Designing a minibinder for D-aminoacyl-tRNA deacylase

The target, D-aminoacyl-tRNA deacylase from Shewanella sp.: MIALIQRVSRASVVVDNQTIGAIDKGLLVLLGVEREDNREKMEKLATKVMSYRVFSDENGKMNLNLTQAGGSLLVVSQFTLAADTGRGLRPSFSGAGTPEQALGLYEEFVAFCRAQGVTTETGQFGADMKVELVNDGPVTFNLQV

The starting binder, 86 residues long: GDDDDEIVAEVSNTLTKADGEVVEQVSRATYVLNDDGDIVLKKEKTVTPFDSEDVQPIKVGGLVFLVATPSASDAKLKQSIVLKSF

At the site, binder strand 6 pairs backbone to backbone with the target strand running from M129 to N135. Binder strand 5 lies against target L4, L30, P138 and T140, while strands 1 to 3 meet the target stretch from F79 to T85. All structures and outcomes here are computational predictions, presumably reasonable but not measured.

1. What does L to E at position 77 do in binder strand 6? The modelled interaction gets weaker. The backbone hydrogen bond to target N135 survives, but the pose shifts, perhaps because a charged side chain sits less comfortably here than leucine. The starting design remains the running best.

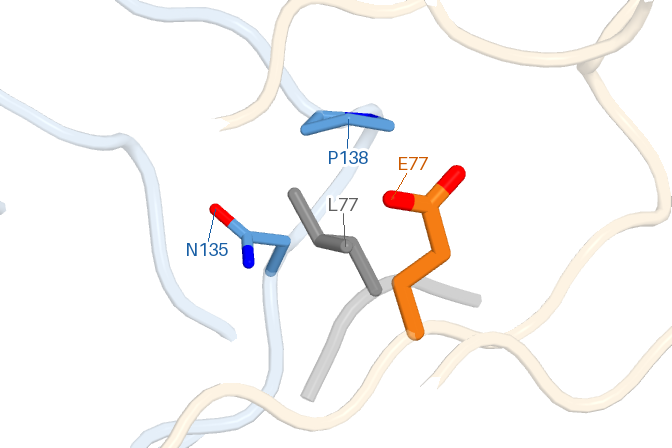
L to E at binder position 77 beside target N135 and P138, with the old side chain gray, the new orange and target residues blue. These views use one predicted model apiece and draw its polar contacts as dashes; the discussion ignores those that don't recur across predictions.

2. How does V to M at position 40 fare? Predicted binding is about the same. The longer side chain rests on target D84, which valine only grazes, and binder F86 meets target F79. This extra contact brings no clear benefit, and valine stays.

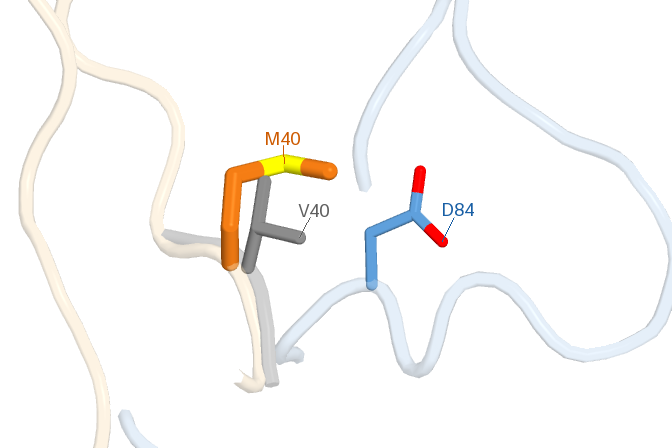
V to M at binder position 40, with target D84.

3. What about A to Y at position 72, in a binder loop? The score is essentially level. Alanine has no lasting target contact, whereas tyrosine lies against target P138, as aromatic rings often do with proline. Binder L83 and F86 also add packing, but the mutation is not kept.

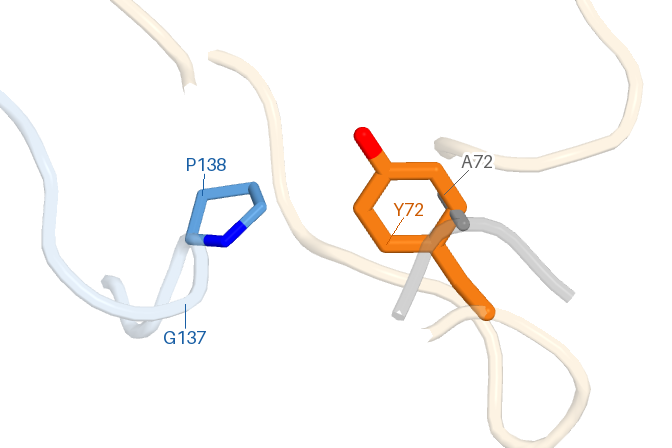
A to Y at binder position 72, with target G137 and P138.

4. What follows from I to V at position 81? The design is inferior by the score. The backbone bond to target V131 holds, and binder L83 now packs against that residue. Valine is one carbon smaller and may fill the space less well, so isoleucine stays.

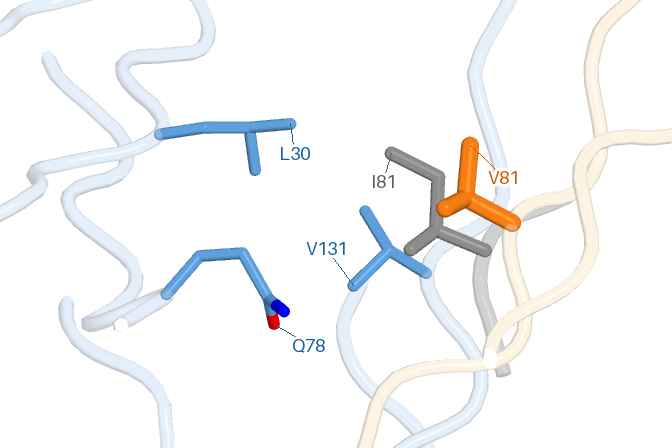
I to V at binder position 81, with target L30, Q78 and V131.

5. What happens with A to H at position 75 and Q to L at position 79? Together they weaken the modelled interaction and are dropped. Histidine loses alanine's faint contact with target G137. Leucine only brushes target Q6, L133 and N135, giving up glutamine's packing and backbone bond with L133. That disturbed strand pairing is a plausible cause, though neither mutation is tested alone.

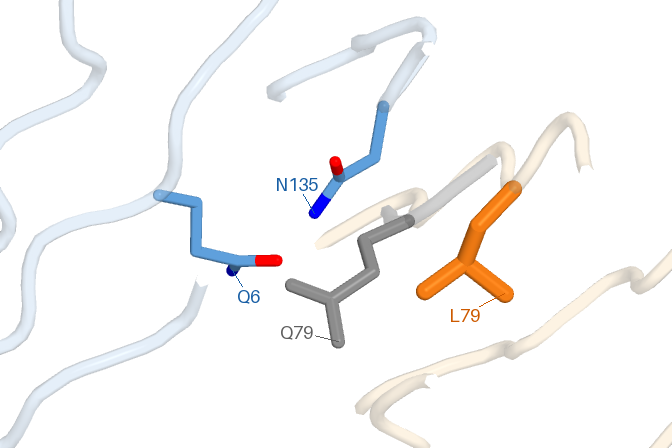
Q to L at binder position 79, with target Q6 and N135 and the old binder laid onto the new pose.

6. How does K to E at position 78 affect strand 6? The modelled interaction gets stronger, making this the running best. Lysine sits near target R10, positive against positive, while glutamate just skims target L133 and V134. Relief of repulsion is the likely reason, although binder K76 now comes near R10.

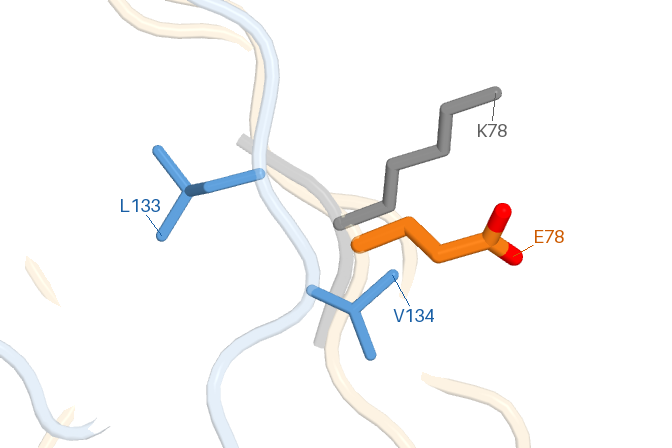
K to E at binder position 78, with target L133 and V134.

7. What comes of I to V at position 58, in strand 4? Predicted binding weakens, and isoleucine is retained. Its light contact with target T140 disappears with the shorter valine, suggesting that reach matters here. A new backbone bond between binder S85 and target A127 does not compensate.

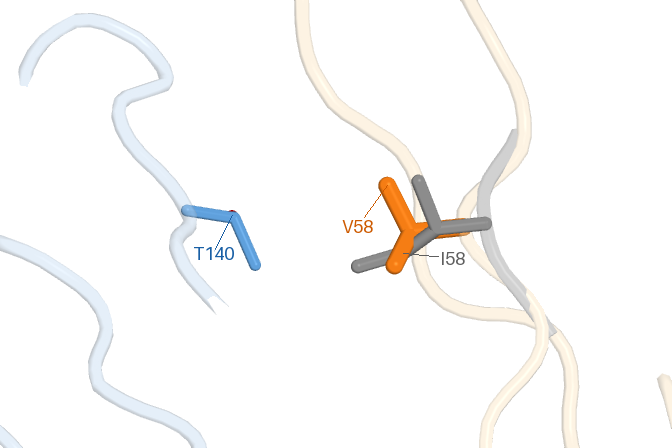
I to V at binder position 58, with target T140.

8. And I to Y at position 81? This design is inferior by the score and is set aside. Tyrosine trades packing on target L30 for Q6, L28, V131 and L133, hydrogen-bonds to Q6 and keeps the backbone bond to V131. Binder Q79 gains a bond to target N135, but binder L66 and A68 lose theirs to target T140 and P138. The ring may be accommodated at strand 5's expense. With valine also inferior, isoleucine seems the best fit of the three.

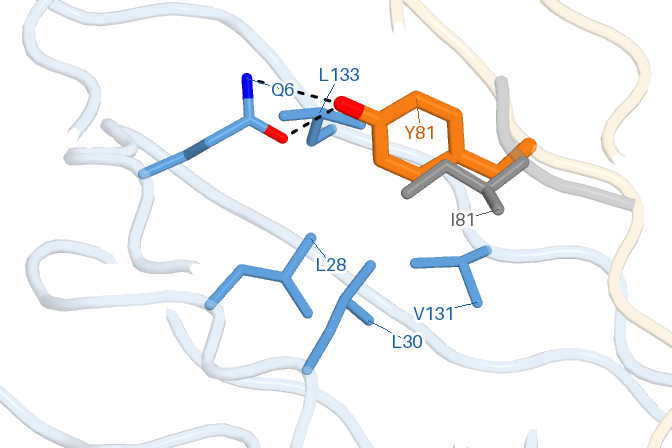
I to Y at binder position 81, with target Q6, L28, L30, V131 and L133.

9. What does A to D at position 9 do in strand 1? It strengthens the modelled interaction and joins the running best. Alanine hardly reaches target Q78, but aspartate hydrogen-bonds to both Q78 and T80, whose polar groups probably suit its carboxylate. Binder S85 also gains packing and a hydrogen bond with target G126.

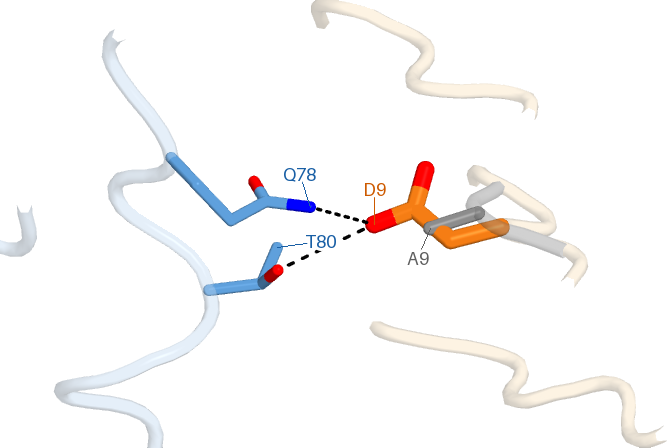
A to D at binder position 9, with target Q78 and T80.

10. How does V to F at position 67 fare in strand 5? The result is inferior by the score, so valine remains. Both side chains make only glancing contact with target P138 and T140. The ring finds no new packing, and the contacts do not explain the decline.

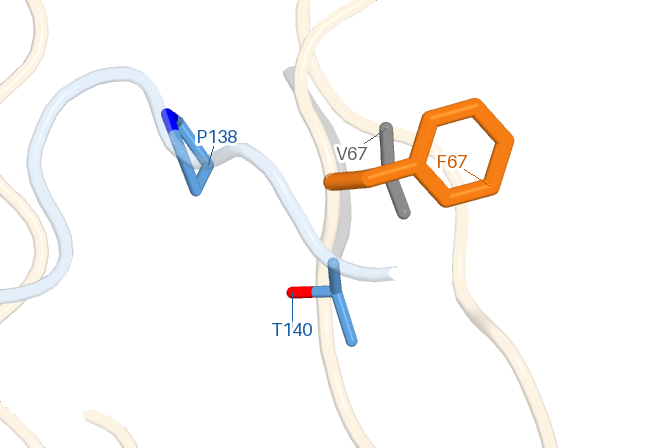
V to F at binder position 67, with target P138 and T140.

11. What about I to H at position 58? The modelled interaction is weaker, and the mutation is discarded. Isoleucine lightly touches target L4 and T140, whereas histidine grazes N142 instead, and binder A68 loses its backbone bond to target P138. Taken with the valine result, this suggests a need for both nonpolar character and sufficient length.

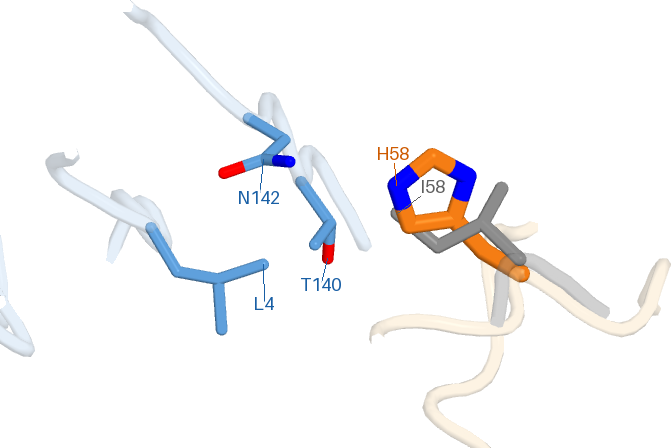
I to H at binder position 58, with target L4, T140 and N142.

12. What follows from D to N at position 38 with V to I at position 67? Predicted binding hardly moves, and neither is kept. The salt bridge to target R35 becomes a neutral hydrogen bond, while isoleucine packs more fully against target T140. A loss and a gain may cancel, or both may matter little.

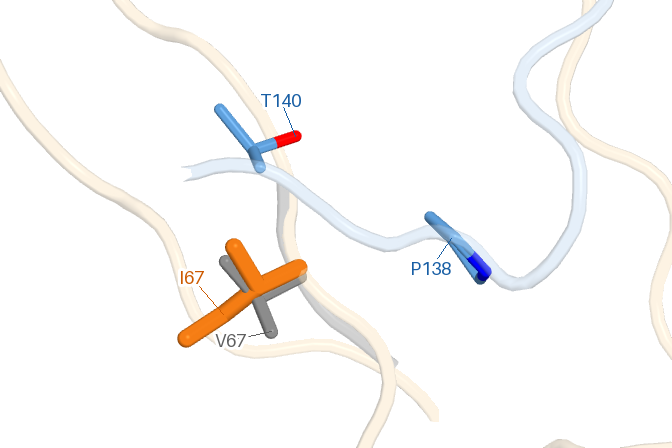
V to I at binder position 67, with target P138 and T140.

13. What does L to H at position 41 do in strand 3? The modelled interaction weakens, so leucine stays. Leucine packs against target T85 and makes a backbone bond with target D84. Histidine holds neither contact, and binder I39 loses its own backbone bond to D84. The nonpolar side chain apparently helps seat this strand.

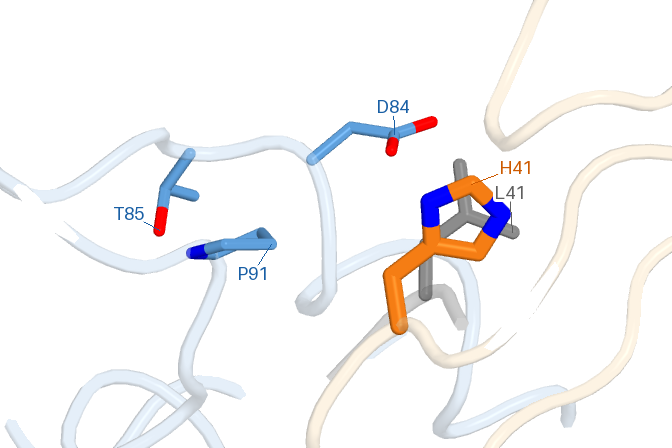
L to H at binder position 41, with target D84, T85 and P91.

14. How do V to K at position 67 and V to S at position 82 fare together? The pair is superior by the score and enters the running best. As before, position 67 only brushes target P138 and T140, and position 82 target M129. Binder V60 moves its packing from target N142 to L81, and binder I81 packs against target V131. Subtle reseating may help, but neither mutation can be credited alone.

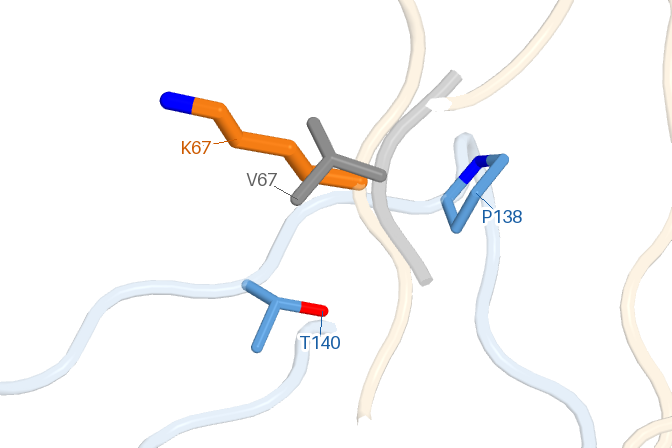
V to K at binder position 67, with target P138 and T140.

15. What happens with D to S at position 38 and S to V at position 80? The modelled interaction is much the same, and the running best stands. Serine gives up the salt bridge to target R35 and packing on F93. Valine settles against target E132, which the old serine only skims, and binder I39 meets target A96, possibly offsetting those losses.

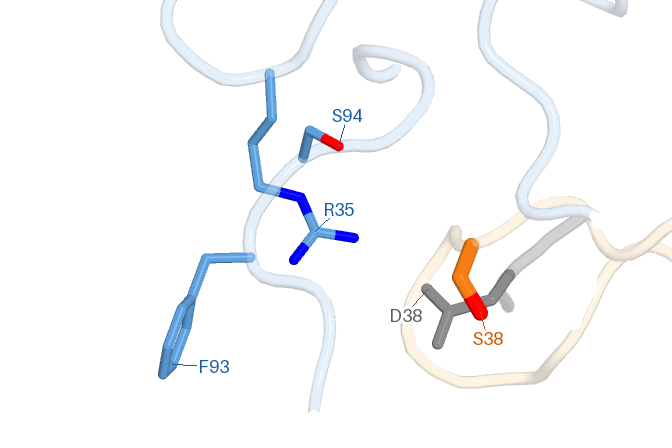
D to S at binder position 38, with target R35, F93 and S94.

16. What comes of L to A at position 83? Predicted binding gets weaker, and leucine is kept. Alanine preserves the backbone bond to target M129 and packs there, but loses leucine's contact with target Q78. Binder S85 also loses its hydrogen bonds to target D128. Although binder K76 no longer sits near target R10, the missing bulk probably loosens this end of strand 6.

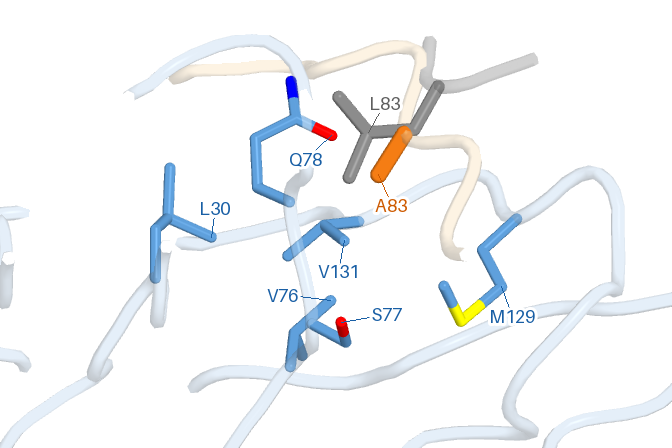
L to A at binder position 83, with target L30, V76, S77, Q78, M129 and V131.

The overall best comes from trial 14 and carries A to D at position 9, V to K at position 67, K to E at position 78 and V to S at position 82. It is far superior to the start by the score, and its interface is predicted with confidence.

Its sequence: GDDDDEIVDEVSNTLTKADGEVVEQVSRATYVLNDDGDIVLKKEKTVTPFDSEDVQPIKVGGLVFLKATPSASDAKLEQSISLKSF

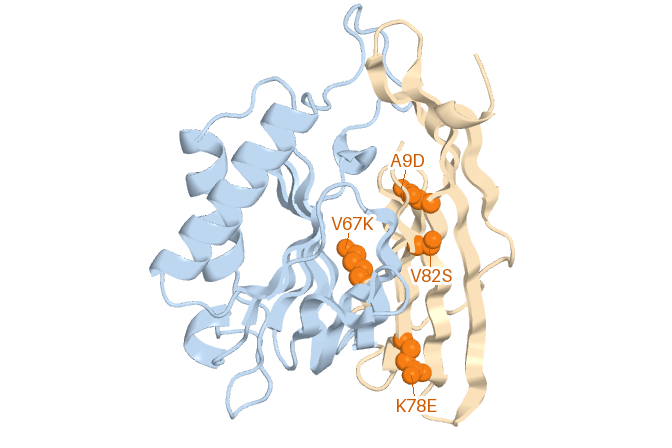
The final complex, with the target pale blue, the binder pale orange and side chains that differ from the start as orange spheres.

The predictions favor a binder that keeps its backbone bonds: positions 77, 79, 81 and 83 along target N135 to M129, positions 66 and 68 with target T140 and P138, and positions 39 and 41 with target D84. Aliphatic side chains appear to support this arrangement, with leucine at binder 41, 77 and 83 and isoleucine at 58 and 81. Binder Q79, hydrogen-bonded to target Q6, seems worth retaining, and the untested I7, Y31 and F65 supply further packing.

They also favor aspartate at binder 9, facing target Q78 and T80, and glutamate over lysine at 78, near target R10. Binder K67 and S82 are supported only as a pair, and the salt bridge from binder 38 seems replaceable when other contacts are gained. The changes to avoid are shrinking binder 58, 81 or 83, putting histidine at 41 or 58 or glutamate at 77, and placing a large ring at 67 or 81.